Fitting a nanobody to an acyl carrier protein

The surface we are looking at is a mostly helical patch on the acyl carrier protein of Eubacterium cellulosolvens, where exposed hydrophobic side chains lie among polar and charged ones. The binder covering it was a nanobody of 124 residues. Every structure and outcome here was predicted by computer, and none was tested at the bench.

The target sequence: MLDTLQKIVAEILRLDYREVLPESTFFCDLGADSLDLYQIMIRVGEQFHIAISSEEFERVTTVSDVVDLIQKEVN

The starting nanobody: EVQLVESGGGLVQPGGSLRLSCAASGRTDSTKYMGWYRQAPGKGRELVAGIVSSNDLKGYADSVKGRFTISRDNAKNTLYLQMNSLRPEDTAVYYCAFRSSLGLLSRPEEWDYWGQGTLVTVSS

Computed backbone of the complex, before any changes:
Amino acid sequence: MLDTLQKIVAEILRLDYREVLPESTFFCDLGADSLDLYQIMIRVGEQFHIAISSEEFERVTTVSDVVDLIQKEVN
Amino acid sequence: EVQLVESGGGLVQPGGSLRLSCAASGRTDSTKYMGWYRQAPGKGRELVAGIVSSNDLKGYADSVKGRFTISRDNAKNTLYLQMNSLRPEDTAVYYCAFRSSLGLLSRPEEWDYWGQGTLVTVSS
């Protein structure tokens, strides 16, 4: 799951996927803007077949926050 | 086939407000994502706001966040963009677009249906 998430983030942000770390912040570390994160979260919802609420989206800061979100819904 | 018709554009002073409407007709049952783009003179189209049809999850460009609100009325098949605190740099032709597939939302060529646009001019 982390590898797939890293590739999604890297494709949207035009990064090498190995630069996407669990502790990376989307806005500060990875340079995402608000639409980038929005697109990432939509792609994650489709890829992992999860529904992401507005509240969950607002709380996302790091890549690990998304990992936790996916693990919570898949389990 | 989906047909999109924008309305609500016009001339407004800085600090003013406008509400754009996008009336959709035809078969919209496969639409997953809807959005507003704008194109300023001499520039490419840029995504301004998007909304997911299944759960109304919304996203905004940083340049408009806090000033613009995307919304829709499913019963009327209408998409809205409420634009407040308008600035001269918001001057552009605004387009609504609908799509049925995931892809890069910032790529205008990946959207299935487009309106013809409505001009918004912010000037004193």

Numbering runs sequentially along each chain, not by an antibody scheme. At the start, the binder's CDR2 gathered around target Tyr38, its framework met Ser34 and Leu35, and CDR1 and CDR3 between them reached Gln39, Ile42 and Glu46. Each variant was made from the best design so far, which I'll call the baseline.

1. We begin with Y33F in CDR1, where the binder's tyrosine rested on target Ile42 and hydrogen-bonded to Glu46. This variant was predicted to bind about as tightly as the baseline, which stayed in place. Phenylalanine lost the hydrogen bond but touched both Tyr38 and Ile42, so perhaps the bond was worth little, or the added packing offset it.

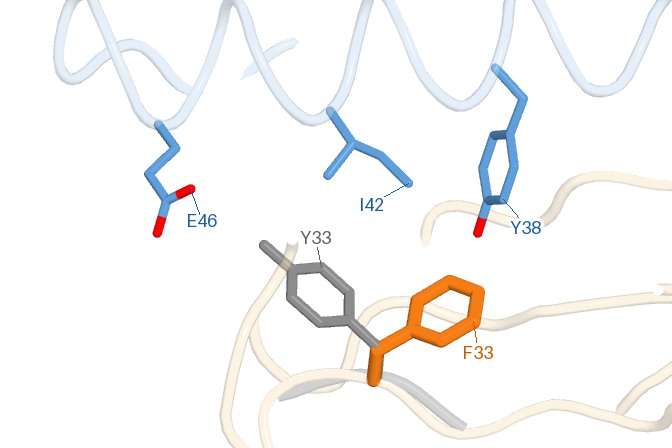
Y33F, with the old side chain in gray, the new one in orange, and target Tyr38, Ile42 and Glu46 in blue. Here and below, any dashes link polar atoms that lie close in one sampled model; the text goes by what most predictions agree on, which may be fewer bonds.

2. L104E replaced a CDR3 leucine that only grazed target Ile12, Gln39 and Arg43. With this swap, the modelled association seemed to hold. Glutamate merely brushed target Glu11 and Gln39, suggesting that the position was peripheral in this pose.

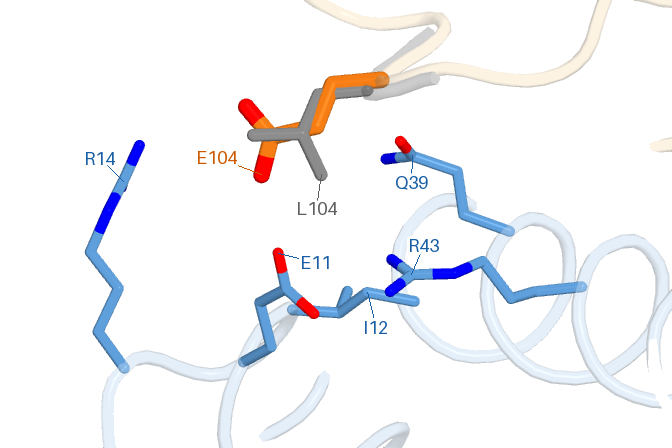
L104E with target Glu11, Ile12, Arg14, Gln39 and Arg43.

3. L102V shortened a CDR3 side chain that lay against target Glu46. The change seemed to do nothing much to predicted binding. Valine still reached Glu46, so leucine's extra length was apparently unnecessary.

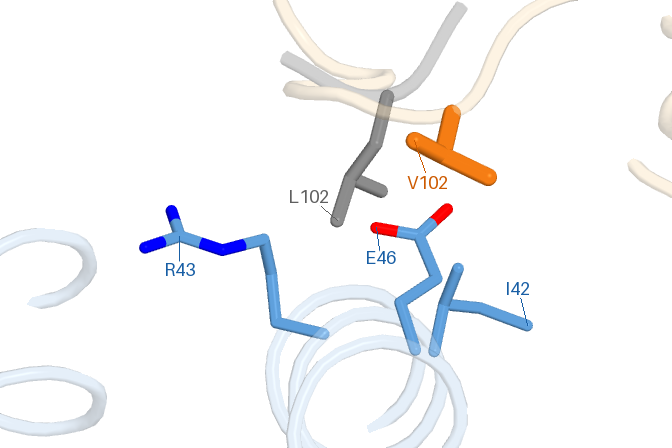
L102V beside target Ile42, Arg43 and Glu46.

4. V52A, L102G and L104Y came together. Binder Val52 in CDR2 had leaned on target Ile42 and Leu102 on Glu46, while Leu104 had skimmed Ile12, Gln39 and Arg43. Per the model, binding moved neither clearly up nor down. Ala52 made a backbone hydrogen bond to target Tyr38 as binder Gly50 and Ile51 lost theirs, and Gly102 had no lasting contact. Tyr104 hydrogen-bonded to target Glu11 and lay against it and Ile12. Gains and losses may have cancelled.

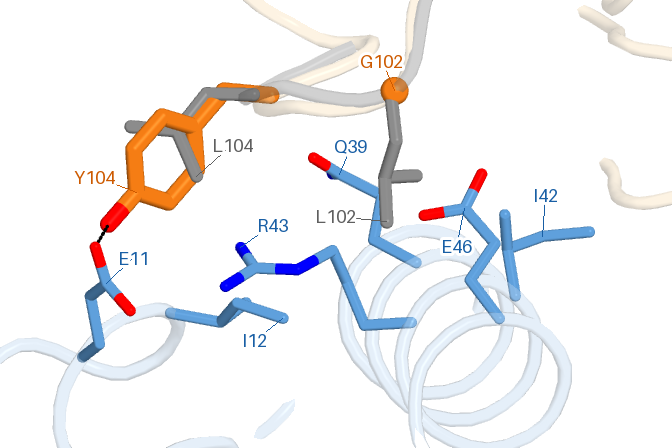
L104Y and L102G with target Glu11, Ile12, Gln39, Ile42, Arg43 and Glu46.

5. I51R changed a CDR2 residue whose backbone hydrogen-bonded to target Tyr38. If I had to sum up the prediction in a word, it'd be worse. The model could not place this variant reliably, leaving no new contacts to read. Possibly the isoleucine side chain helped hold that stretch of backbone in position.

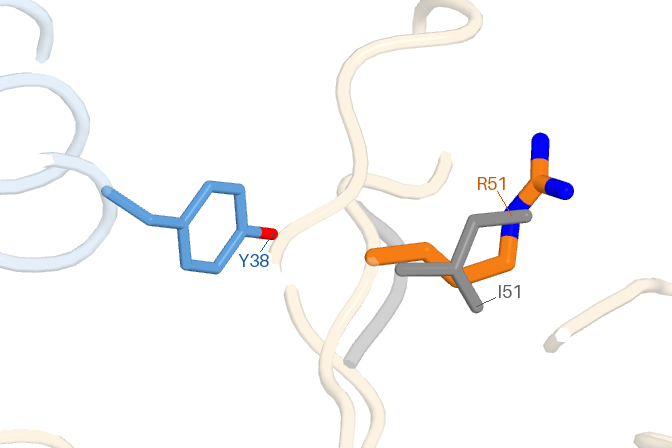
I51R beside target Tyr38.

6. G59R put arginine at a CDR2 glycine that lightly touched target Leu35 and Tyr38. The variant was predicted to bind far less tightly than the baseline. No dependable arrangement of the complex emerged. Glycine has only a hydrogen for a side chain, and my inference is that this spot lacked room for a long one.

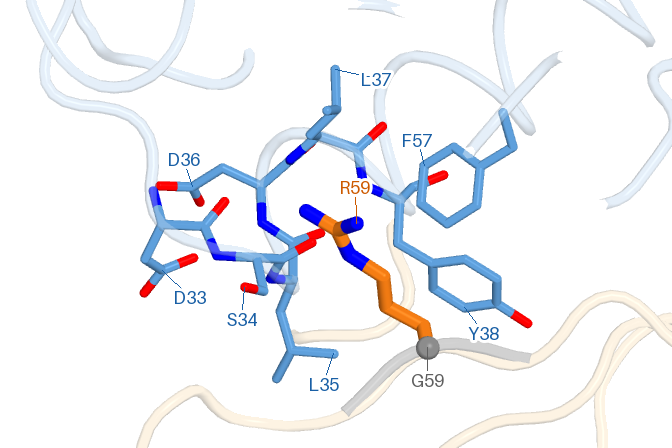
G59R laid onto the earlier design's pose, with target residues including Leu35, Tyr38 and Phe57.

7. L102I returned to the CDR3 leucine resting on target Glu46. With isoleucine there, the computed association seemed to hold. The contact survived, as it had with valine, so the exact shape of this side chain probably mattered little.

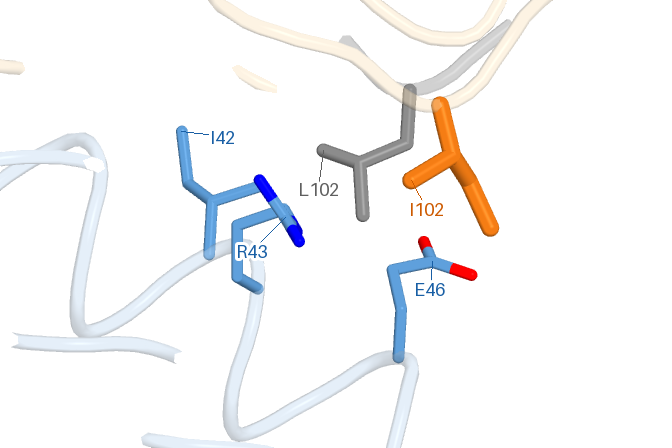
L102I beside target Ile42, Arg43 and Glu46.

8. This variant combined I51R, V52I and L105V. Binder Ile51 had bonded through its backbone to target Tyr38, and Val52 had touched Ile42. Leu105 in CDR3 had covered Tyr38 and Gln39, with a backbone hydrogen bond to the latter. Together the changes seemed to hurt predicted binding badly, and no trustworthy pose remained. I51R had been unfavorable alone; the other swaps may have added to that, but I can't separate them.

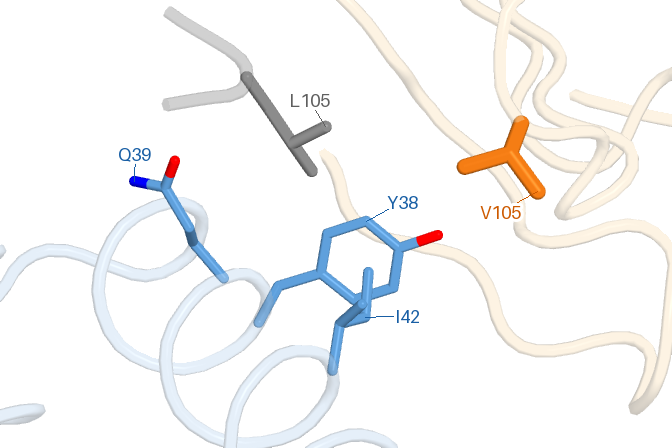
L105V laid onto the earlier design's pose, with target Tyr38, Gln39 and Ile42.

9. G59M revisited the binder glycine that skirted target Leu35 and Tyr38. Per the model, binding moved sharply downward from the baseline. Again the placement was uncertain. Since uncharged methionine fared like arginine, bulk looked a likelier cause than charge, although a need for glycine's backbone flexibility would also fit.

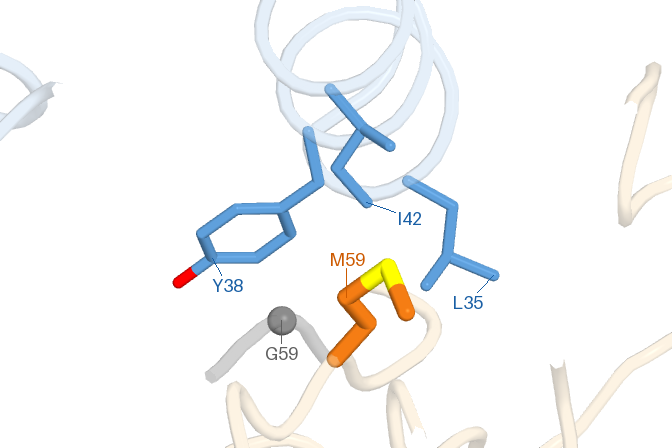
G59M with target Leu35, Tyr38 and Ile42.

10. L57N altered a CDR2 leucine that nestled among target Tyr38, Ser54 and Phe57, its backbone hydrogen-bonded to Tyr38. My word for this prediction would be worse, and by a wide margin. The model found no convincing pose. Asparagine is close to leucine in size but polar, so it probably made a poor partner for those aromatic rings.

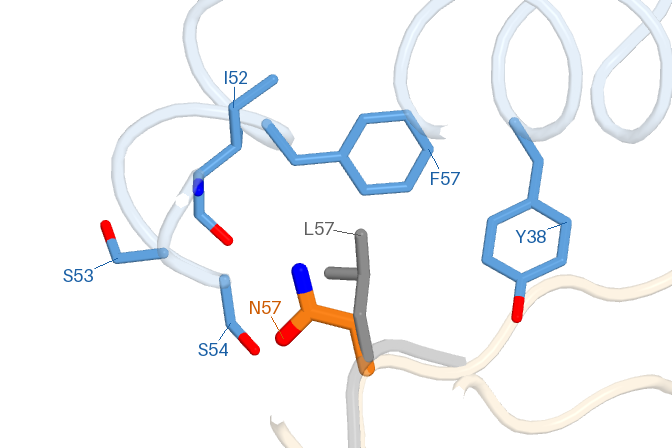
L57N laid onto the earlier design's pose, with target residues including Tyr38, Ser54 and Phe57.

11. S106R lengthened a CDR3 serine that had only a glancing contact with target Gln39. The variant was predicted to bind more tightly than the baseline, until then still the starting design, and took its place. Arg106 formed salt bridges with target Asp33 and Asp36 and lay against Leu35. Arginine likely suited this spot because its long stem could cover the leucine while its positive tip met the carboxylates.

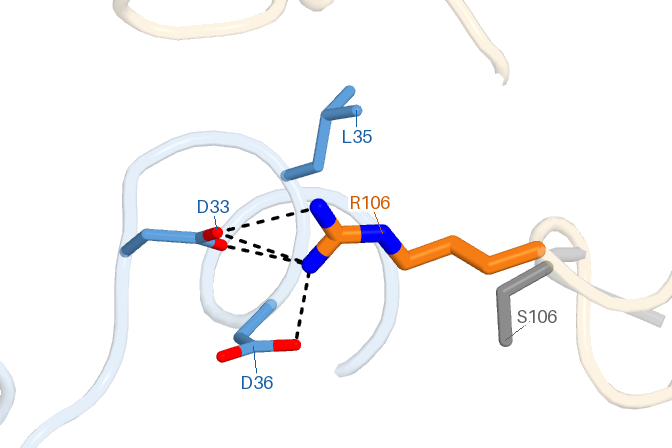
S106R with target Asp33, Leu35 and Asp36.

12. L105E put a negative charge where the binder's leucine had covered target Tyr38 and Gln39 and made a backbone hydrogen bond to Gln39. With this swap, the predicted association seemed to deteriorate. Glutamate hydrogen-bonded to Gln39 but lost the packing, and binder Arg107 came near target Arg14. In this setting, the new bond apparently did not repay the lost hydrophobic contact and the meeting of like charges.

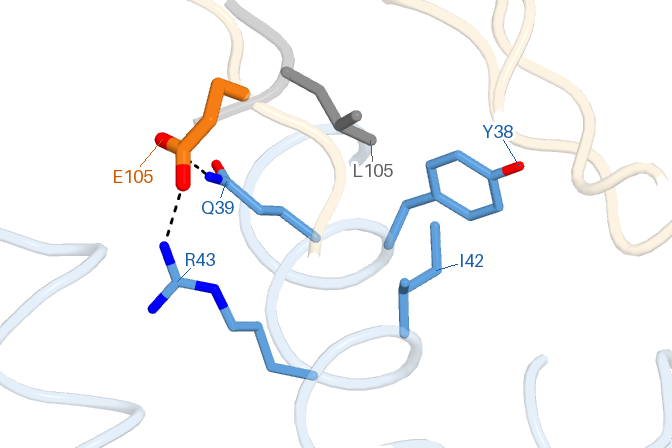
L105E with target Tyr38, Gln39, Ile42 and Arg43.

13. G103E replaced a CDR3 glycine that brushed target Gln39 and Arg43. The change seemed to hurt in the model. Glutamate scarcely reached Gln39, but contacts shifted elsewhere. Binder Tyr33 left target Ile42 and Glu46 for Tyr38, binder Leu102 picked up Gln39 and Ile42, and binder Ile51 lost its backbone bond to Tyr38. Removing the glycine may have reshaped the loop and disturbed its neighbors.

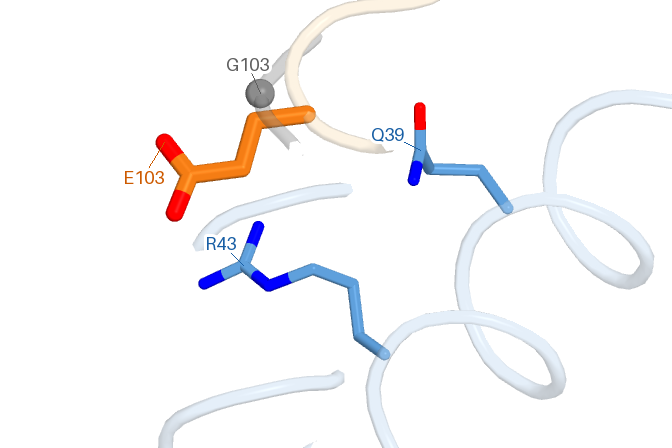
G103E beside target Gln39 and Arg43.

14. S53A removed the hydroxyl from a CDR2 serine with no persistent target contact. Computed binding moved neither up nor down to speak of, and the baseline stayed. Alanine made no lasting contact either, which probably explains the indifference.

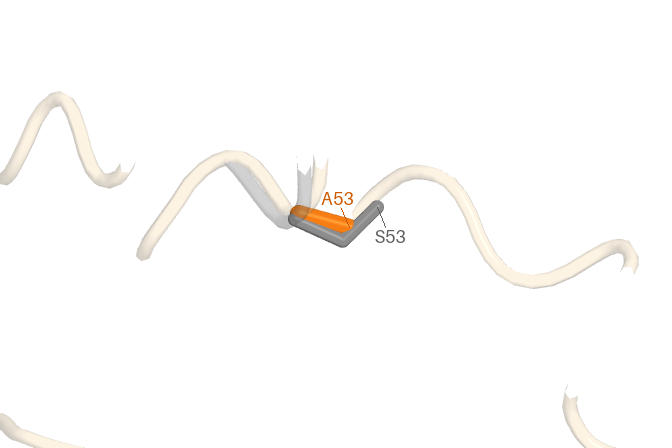
S53A, with no target residue near enough to draw.

15. T31I, R99Q and R106S were made together. Binder Thr31 in CDR1 and Arg99 in CDR3 had no regular target partner, while Arg106 held Asp33, Asp36 and Leu35. In a word, the prediction was worse. Ser106 offered only a backbone hydrogen bond to target Gln39. Losing the salt bridges is the natural explanation, given variant 11, though the other swaps may have contributed.

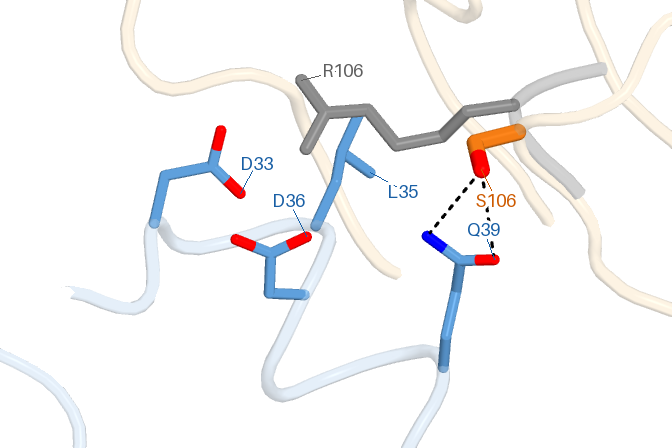
R106S with target Asp33, Leu35, Asp36 and Gln39.

16. G50S added a small side chain to a CDR2 glycine whose backbone bonded to target Tyr38. The variant was expected to bind about as tightly as the baseline and was not kept. Serine preserved the bond and also touched Tyr38, so there seemed to be room for it, with little to gain.

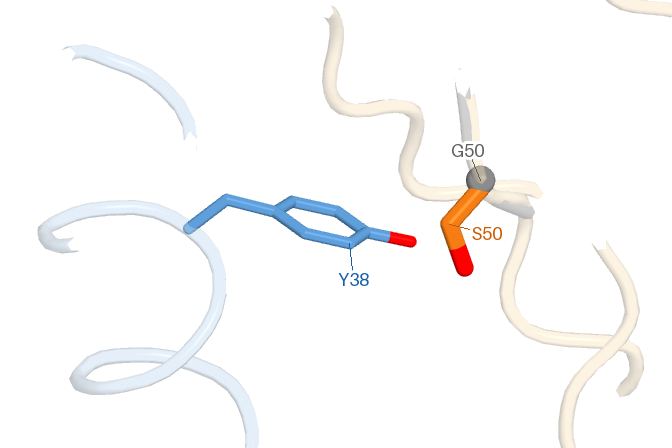
G50S beside target Tyr38.

17. L57H returned to the binder leucine set among target Tyr38, Ser54 and Phe57. With histidine, the modelled association seemed to deteriorate severely. As with asparagine, no reliable pose was found. Both polar replacements pointed to a need for leucine's hydrophobic character, its shape, or both.

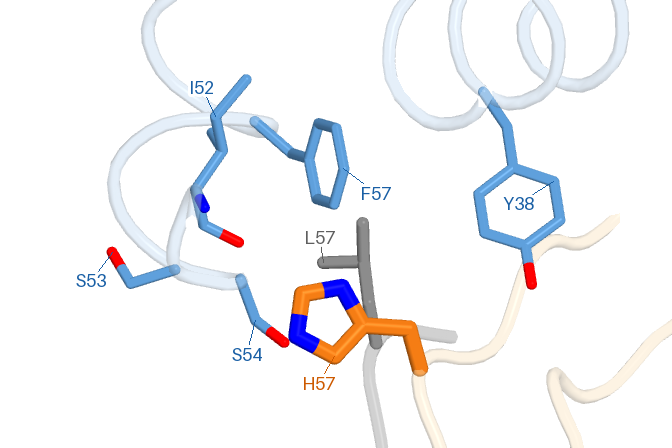
L57H with target residues including Tyr38, Ser54 and Phe57.

18. D29S and T31I in CDR1 came with R99K in CDR3, all at positions lacking a stable target contact. The changes seemed to help predicted binding, and all three entered the baseline. The new residues did not engage the target either. Elsewhere, binder Leu104 gained packing against target Gln39, and binder Leu102 lost it against Arg43. These contacts don't explain the gain, and no single swap can take the credit.

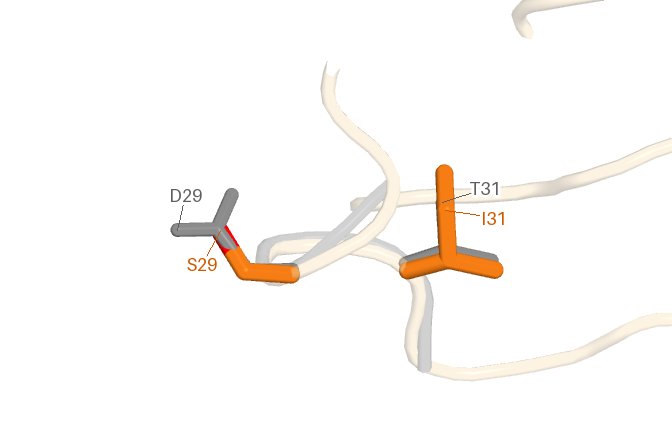
D29S and T31I, with no target residue near enough to draw.

19. L105E was tried on this updated baseline, where the binder's leucine still lay on target Tyr38 and Gln39 and bonded to Gln39 through its backbone. Per the model, binding moved upward, and the swap was kept. Glu105 formed a salt bridge with target Arg43. Binder Leu104 settled onto Tyr38 and Ile42 and gained a backbone bond to Gln39, while binder Gly103 lost its own. The contrast with variant 12 suggests that the three intervening swaps let the loop sit differently, so that a neighboring leucine took over the hydrophobic job.

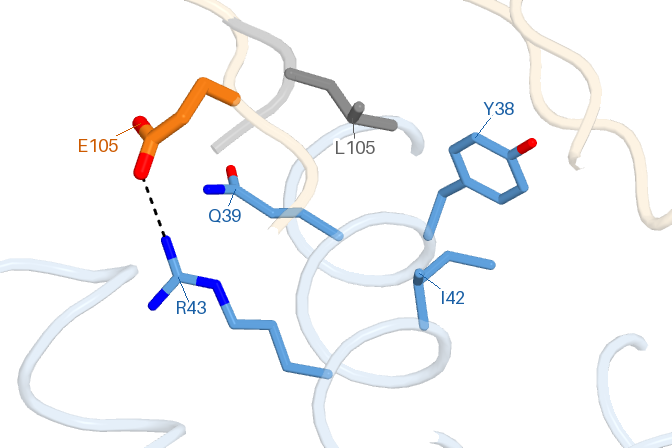
L105E with target Tyr38, Gln39, Ile42 and Arg43.

That last variant was the best overall, carrying D29S, T31I, R99K, L105E and S106R. It was predicted to be far better than the starting design, and its interface was modelled with confidence.

The final nanobody: EVQLVESGGGLVQPGGSLRLSCAASGRTSSIKYMGWYRQAPGKGRELVAGIVSSNDLKGYADSVKGRFTISRDNAKNTLYLQMNSLRPEDTAVYYCAFKSSLGLERRPEEWDYWGQGTLVTVSS

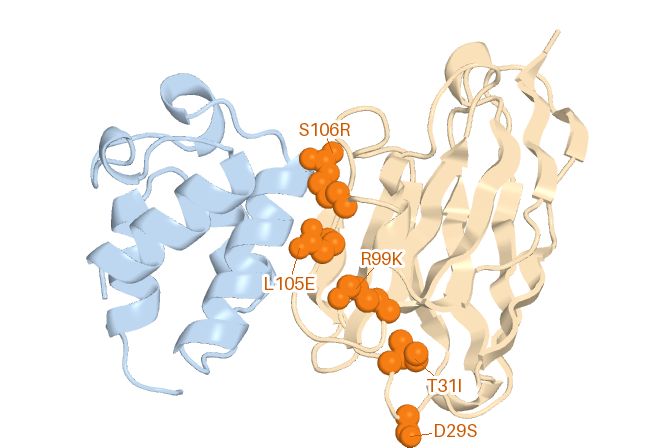
The whole final complex, with the target in pale blue, the binder in pale orange, and side chains that differ from the start as orange spheres.

So what does this target want from a binder? The predictions favored hydrophobic cover over target Tyr38, Ile42 and Phe57. Binder Leu57 was the clearest case, joined in the final design by Tyr33, Val52 and Leu104, while the backbone at binder positions 50, 51 and 57 hydrogen-bonded to Tyr38. The framework's Leu47 and Ala61 met target Leu35, and its Asp62 bonded to Ser34, but those positions were never varied.

Around that center, the predictions favored complementary charges: arginine at binder position 106 for target Asp33 and Asp36, and glutamate at 105 for target Arg43. The glutamate helped only alongside Ser29, Ile31 and Lys99 in the binder, with Leu104 covering the target's Tyr38; without those swaps, leucine was preferred at 105.

Binder positions 33, 50, 53 and 102 tolerated modest swaps without clear benefit. The predictions argued against polar replacements for Leu57, long side chains at Gly59, arginine at Ile51 and glutamate at Gly103. They favored leaving the close fit of CDR2 intact and adding charge in CDR3 where it could reach an opposite charge while the hydrophobic patch stayed covered.